# Side-chain swaps on a minibinder for holo-ACP synthase

The target is holo-[acyl-carrier-protein] synthase from Vibrio cholerae serotype O1, the enzyme that attaches a phosphopantetheine arm to acyl carrier protein.

Target sequence: MIVGLGTDIAEIERVEKALARSGENFARRILTDSELEQFHASKQQGRFLAKRFAAKEAASKALGTGIAQGVTFHDFTISHDKLGKPLLILSGQAAELASQLQVENIHLSISDERHYAMATVILERR

Our starting binder has 66 residues: GERLVEVERPDGRVERMTPAEARELIRGYVEEARRRGWNALDDIPLEDMSPRMLRELAQHLAAALS

The two are predicted to dock like this:
Amino acid sequence: MIVGLGTDIAEIERVEKALARSGENFARRILTDSELEQFHASKQQGRFLAKRFAAKEAASKALGTGIAQGVTFHDFTISHDKLGKPLLILSGQAAELASQLQVENIHLSISDERHYAMATVILERR
Amino acid sequence: GERLVEVERPDGRVERMTPAEARELIRGYVEEARRRGWNALDDIPLEDMSPRMLRELAQHLAAALS
Repeated sequence: MIVGLGTDIAEIERVEKALARSGENFARRILTDSELEQFHASKQQGRFLAKRFAAKEAASKALGTGIAQGVTFHDFTISHDKLGKPLLILSGQAAELASQLQVENIHLSISDERHYAMATVILERR
Repeated sequence: GERLVEVERPDGRVERMTPAEARELIRGYVEEARRRGWNALDDIPLEDMSPRMLRELAQHLAAALS
């Protein structure tokens, strides 16, 4: 049973401009510490950040709040399984809301192209 | 011509359509998700999405509605 759906598109150039303007402070507002390490190792930092930004915005929309009402970017961590499939890990207020919705499965899709990164999040309960 | 989008419908059938038709299909899926009480958002920037992104979104929504 689906209880939440969110999608977001981030323009890579806008993310690159924000990163150039604010430096690592911008990245730190979006990324957890483990994600920030991956960001520093990335050869395409703007694209890396745009994908995580879109994924976390989509996840927050699926919860019904957006990045608001106590839900922050740091409540979400994107990791990957052995096959490279993105996984979404919730903490803090985001985890509390997911528990209230009885979420048992989270489906995350991330893709990118020349100008945009897109993410879709589907929250499912039994 | 115009680049077509291949979309799998909820019944499993694959349709080829224009990007404009794919955007309308997605709007219909979003409205159905809202009627079912899901946390769906109205302001998806469909006009900025490539044919590939439209196909991926439509496939996710069709699977969710099936």

The target's site is mostly strand, running from I2 to I9 and from S109 to I122, with E113 in a loop and K61 on a helix. The binder meets it with a long loop and its second helix.

All structures and binding outcomes here are computed, not measured. Each trial applies swaps to the best binder so far, called the reference.

## Trial 1: R52L/E56I

Is R52L/E56I a gain or a loss for binding?

Result: A predicted loss. The binder's R52 hydrogen-bonds to the backbone of target D112, and its E56 to target S111. Neither leucine nor isoleucine can make those side-chain bonds, which may explain why the variant has no reliable pose.

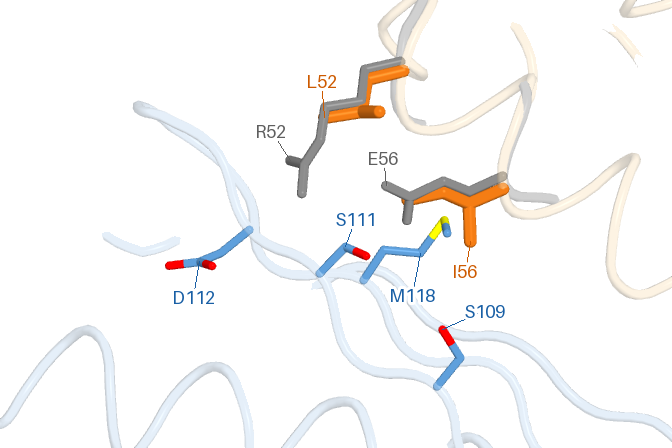
R52L/E56I near target S111 and D112, with old side chains gray, new ones orange and target residues blue. Dashes in these pictures mark polar contacts in a single prediction; the description keeps to bonds found in a majority of the models.

## Trial 2: D48Y/L61I/A64E

Any binding benefit from D48Y/L61I/A64E?

Result: None, the prediction is a liability. In the reference, D48 rests on target Y116, L61 lies against L5, and A64 grazes I2 and I122. The variant cannot be placed confidently, but a charge beside those isoleucines is one plausible cost.

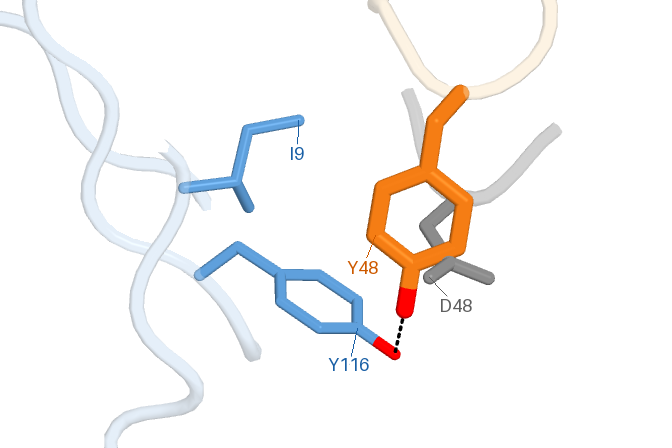
D48Y near target I9 and Y116.

## Trial 3: M53Q/L57K/L61K

Is M53Q/L57K/L61K bad news for binding?

Result: Yes, modelled binding suffers. M53 nestles against target E113, Y116, A117 and M118, L57 brushes T7 and T120, and L61 covers L5. Making this greasy helix face polar probably discourages its burial, and no clear pose emerges.

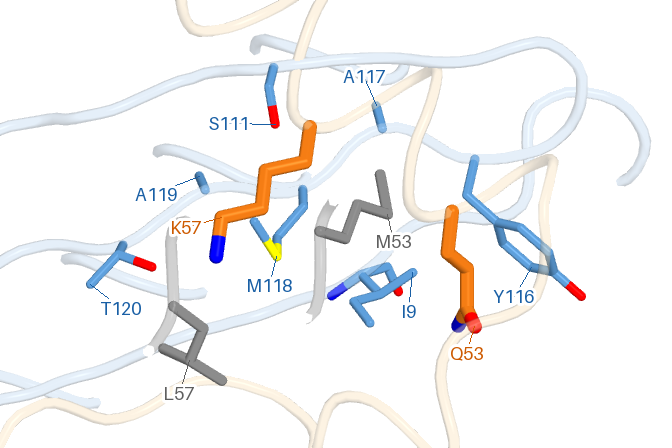
M53Q/L57K laid onto the earlier pose, near target Y116, M118 and T120.

## Trial 4: A40W/P45I/A64Q

Does A40W/P45I/A64Q bind less well than the reference?

Result: Yes, it is expected to bind less well. The small A40 and A64 only skim the target, while P45 sits on target I9. Larger side chains may not fit, though the variant's placement is too uncertain to tell.

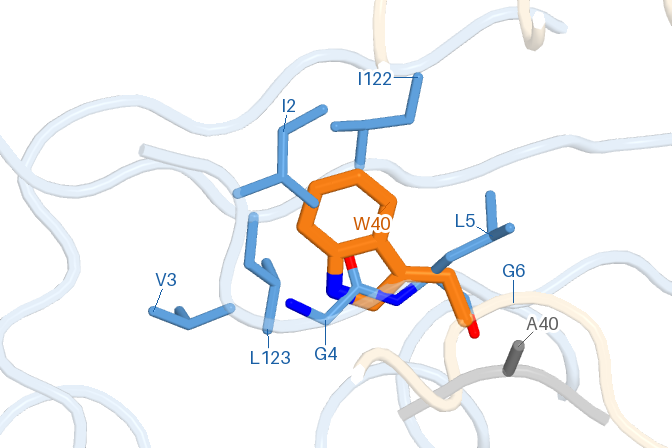
A40W laid onto the earlier pose, near target G4, L5 and G6.

## Trial 5: N39D/P45K/M49L

What should we anticipate from N39D/P45K/M49L?

Result: Essentially no predicted change. N39 hydrogen-bonds to the backbones of target L5 and A62, and P45 touches I9, but neither replacement holds a steady contact. Position 49 moves from target M118 to I9, and the binder's W38 picks up V3, perhaps offsetting the losses. These swaps are not kept.

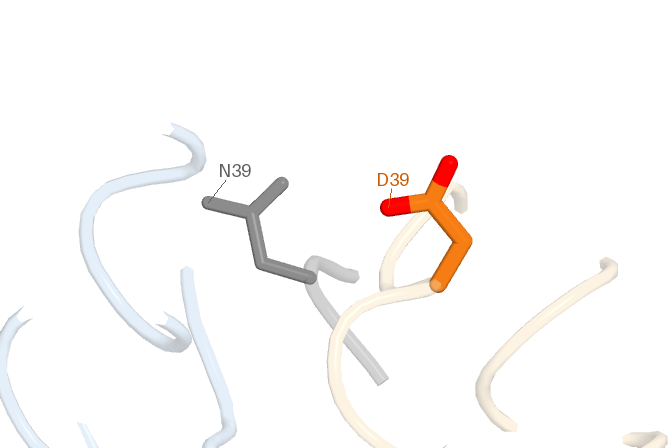
N39D with the old binder laid onto the new pose, where no target residue is close enough to draw.

## Trial 6: A40G/P45K/M49L

Is A40G/P45K/M49L worth pursuing?

Result: Yes, it is predicted to bind far better, and it becomes the reference. Where A40 only grazed target L5, G40 forms a backbone-to-backbone hydrogen bond with T7. L49 keeps the methionine's contact with M118 and adds I9, which K45 merely brushes. W38 gains target V3, M53 gains D112 and A64 gains L5, while N39 lets go of A62 and G64.

Trial 5 shares P45K/M49L, so the difference lies in adding G40, keeping N39, or both. Glycine's flexibility plausibly lets the loop settle against the strand.

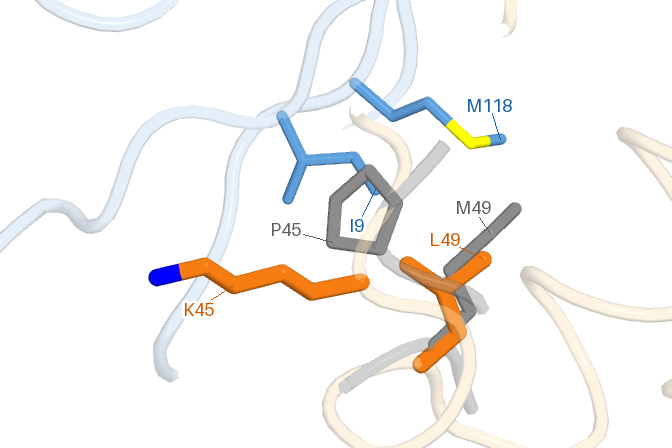
P45K/M49L near target I9 and M118.

## Trial 7: G40Q/L41Q/A64V

Gain or loss for G40Q/L41Q/A64V?

Result: A large predicted loss, with no dependable pose. In the reference, G40 bonds to target T7, L41 lies across L5, G6 and T7, and A64 touches L5 and I122. The glutamines probably disturb the loop's close, nonpolar fit, though valine may contribute too.

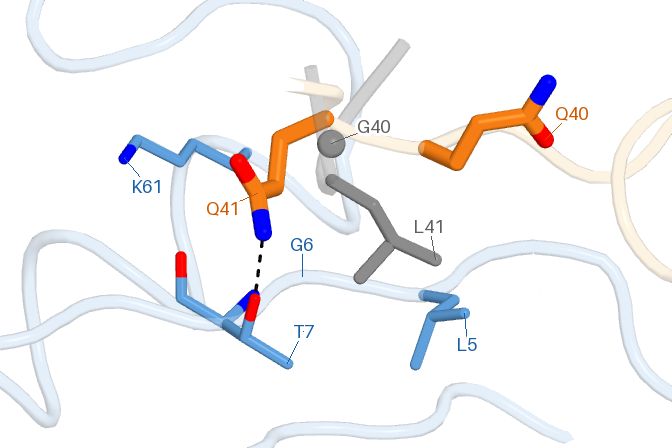
G40Q/L41Q near target L5, G6 and T7.

## Trial 8: D48N/R52F/M53L

Does D48N/R52F/M53L offer any benefit?

Result: No, it is a major liability in the model, and its position is unresolved. The swaps alter D48 on target Y116, R52 at D112, and M53 in its niche beside M118. Phenylalanine cannot donate arginine's hydrogen bond, and leucine lacks methionine's reach.

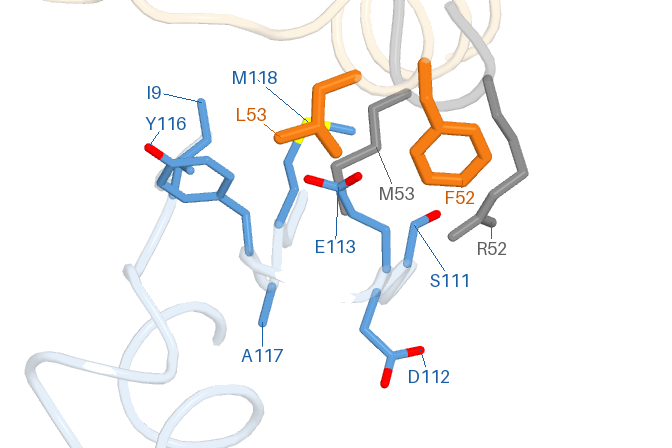
R52F/M53L near target D112, E113 and M118.

## Trial 9: M53L/E56V/L57Y

Does M53L/E56V/L57Y spell trouble?

Result: Yes, computed binding falls sharply. L53 retains only E113 and M118 of methionine's target partners, and V56 just grazes S111 where glutamate hydrogen-bonded. Y57 adds T7 to leucine's M118 contact, but the binder's G40 loses its bond to T7. A new salt bridge from binder D42 to target K61 and a hydrogen bond from H60 to T120 apparently cannot compensate.

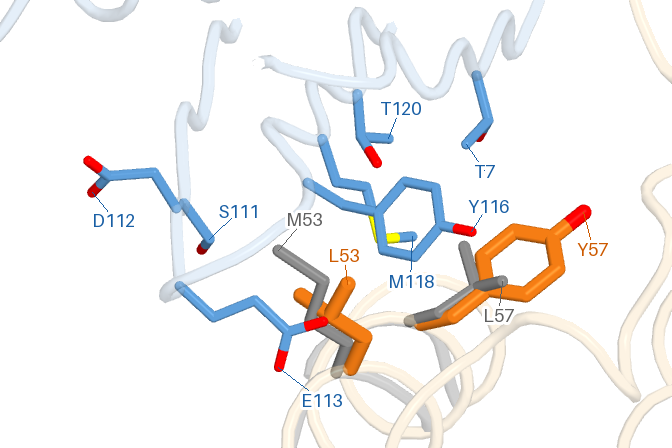
M53L/L57Y near target T7, E113 and M118.

## Trial 10: D48R/H60I

Is D48R/H60I a weaker binder than the reference?

Result: No, it is predicted to bind better, and both swaps carry forward. R48 stays on target Y116, where its long, cationic side chain may suit the aromatic ring better than aspartate does. I60 gives up histidine's hydrogen bond and packing with S109 but keeps T120, offering it a nonpolar surface. The binder's A64 also loses L5 and I122, so the contacts alone do not explain the gain, and neither swap can claim it.

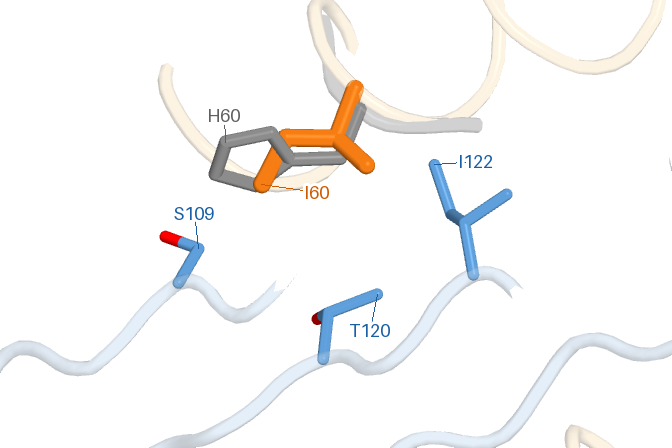
H60I near target S109, T120 and I122.

## Trial 11: M53L/L57Y

What would you expect from M53L/L57Y?

Result: A modelled decline. M53 touches target S111, D112, E113 and M118, whereas L53 keeps only E113. Y57 again spans T7 and M118, and K45 gains a hydrogen bond to the backbone of I9. However, the binder's I44 leaves T7, L49 leaves M118, and W38 loses its hydrogen bond to V3. The bulky tyrosine may be displacing the loop.

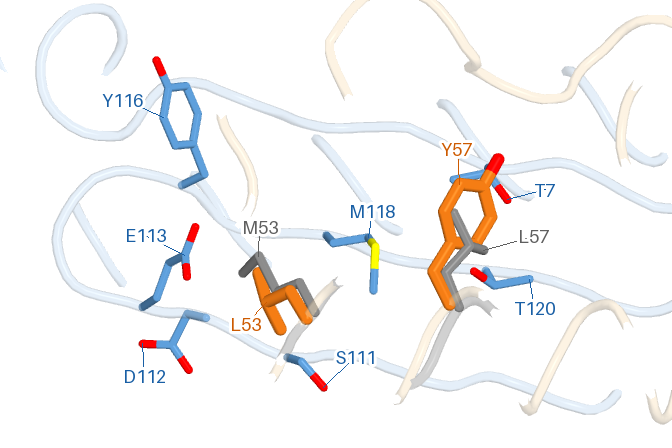
M53L/L57Y beside target T7, E113 and M118.

## Trial 12: G40D/L41R/L57K

Should we pursue G40D/L41R/L57K?

Result: No, predicted binding is far worse. Charges replace G40 and L41 along the target's L5 to T7 strand, and L57 on M118. Burying them would likely be costly, and the model finds no convincing placement.

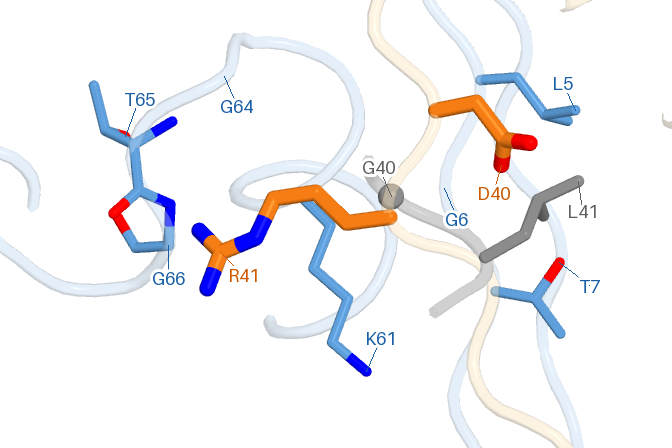
G40D/L41R near target L5, G6, T7 and K61.

## Trial 13: M53L/L57Y/S66Q

Does M53L/L57Y/S66Q count as a gain or a loss?

Result: A computed loss. Position 66 has no stable target contact as serine or glutamine, and the outcome echoes trial 11. L53 holds only target E113 and M118, while Y57 adds T7. The loop gains contacts with G4 and I9, but I44 and L49 again slip off T7 and M118, and L61 leaves L5.

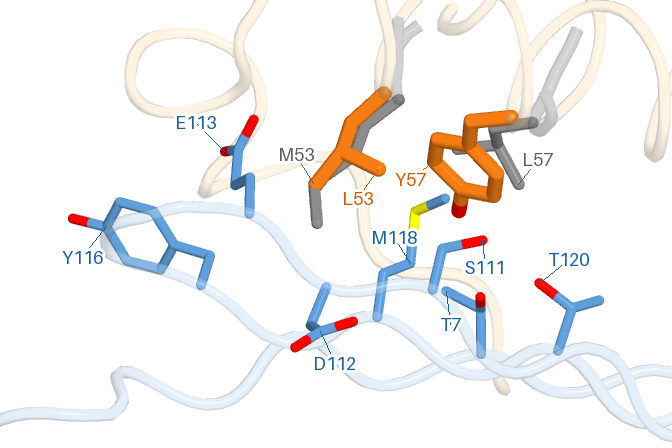
M53L/L57Y with target T7, E113 and M118.

## Trial 14: R52E/M53E/I60S

Is there any benefit in R52E/M53E/I60S?

Result: None, it is a severe predicted liability with no trustworthy pose. R52 and M53 sit against the target's acidic D112 and E113, which would probably repel glutamates. Serine also offers T120 less surface than I60 does.

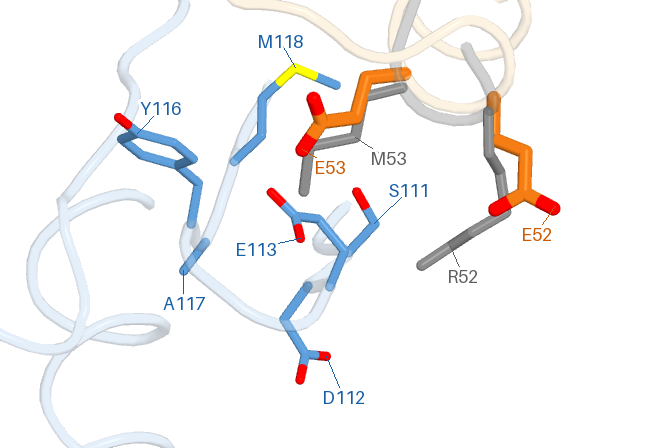
R52E/M53E near target D112, E113 and M118.

## Trial 15: G40D/R52E/E56Q

Is G40D/R52E/E56Q bad news?

Result: Yes, expected binding drops steeply. The swaps hit the binder residues that hydrogen-bond to target T7, D112 and S111, respectively. Glutamine could still bond to serine, so the new acids are likelier culprits, though there is no firm pose to check.

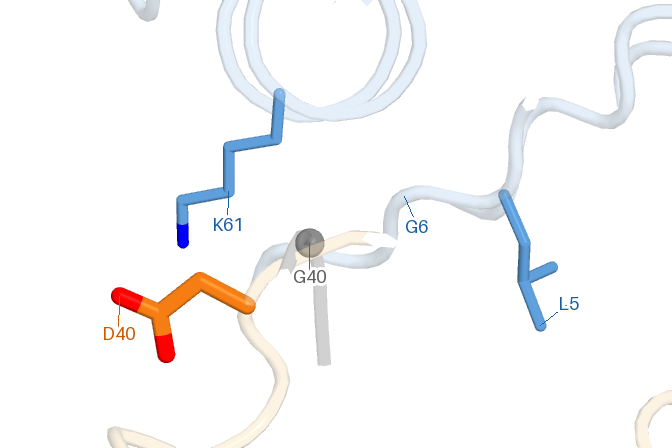
G40D near target L5, G6 and K61.

## Trial 16: R48K/L57I

Does R48K/L57I fall short of the reference?

Result: Yes, it is predicted to bind less well. K48 stays on target Y116, but I57 only skims T7, M118 and T120, where leucine sat firmly on M118. The binder's L65 also loses L5. Charge and greasiness are preserved, so side-chain shape seems to matter.

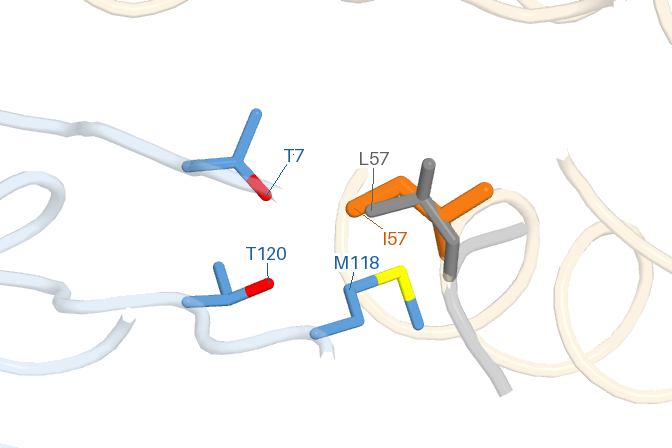
L57I near target T7, M118 and T120.

## Trial 17: W38Y/K45S/M53V

What outcome do you anticipate for W38Y/K45S/M53V?

Result: A large predicted decline, leaving the pose uncertain. W38 covers target I2, V3 and L5 and hydrogen-bonds to the V3 backbone, while K45 barely reaches I9. Tyrosine is smaller than tryptophan, and valine is too short to span methionine's niche, so lost packing is a plausible cause.

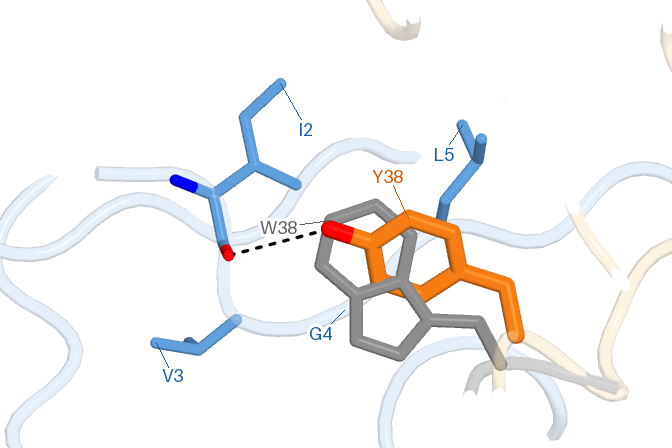
W38Y near target I2, V3 and L5.

## What this target wants

The best design comes from trial 10 and carries A40G/P45K/D48R/M49L/H60I. It has a confidently modelled interface and is predicted to bind far better than the start.

Final sequence: GERLVEVERPDGRVERMTPAEARELIRGYVEEARRRGWNGLDDIKLERLSPRMLRELAQILAAALS

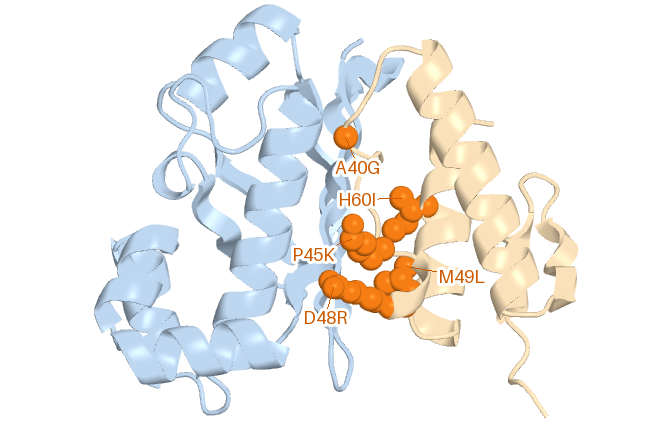
The final complex, with the target pale blue, the binder pale orange and side chains changed from the start as orange spheres.

Because the swaps come in groups, preferences at single positions are inferences. In the binder's loop, the predictions favor a large aromatic W38 over target I2, V3 and L5, and a flexible G40 whose backbone bonds to T7. Nonpolar L41, I44 and L49 cover the strand from L5 to I9 and reach M118, while arginine at 48 rests on Y116.

Along the helix, they favor a long, unbranched M53 and a leucine at 57 against target M118, with I60 on T120 and L61 and L65 on L5. Polar residues belong beside this patch, where binder S50, R52 and E56 hydrogen-bond to target E113, the D112 backbone and S111.

The predictions argue against larger side chains at 40, polar or charged ones at 41, 57 and 61, acids facing target D112 and E113, and greasy replacements for R52 or E56. Even similar substitutes deserve caution: every variant that replaces M53 or L57 is predicted to bind worse.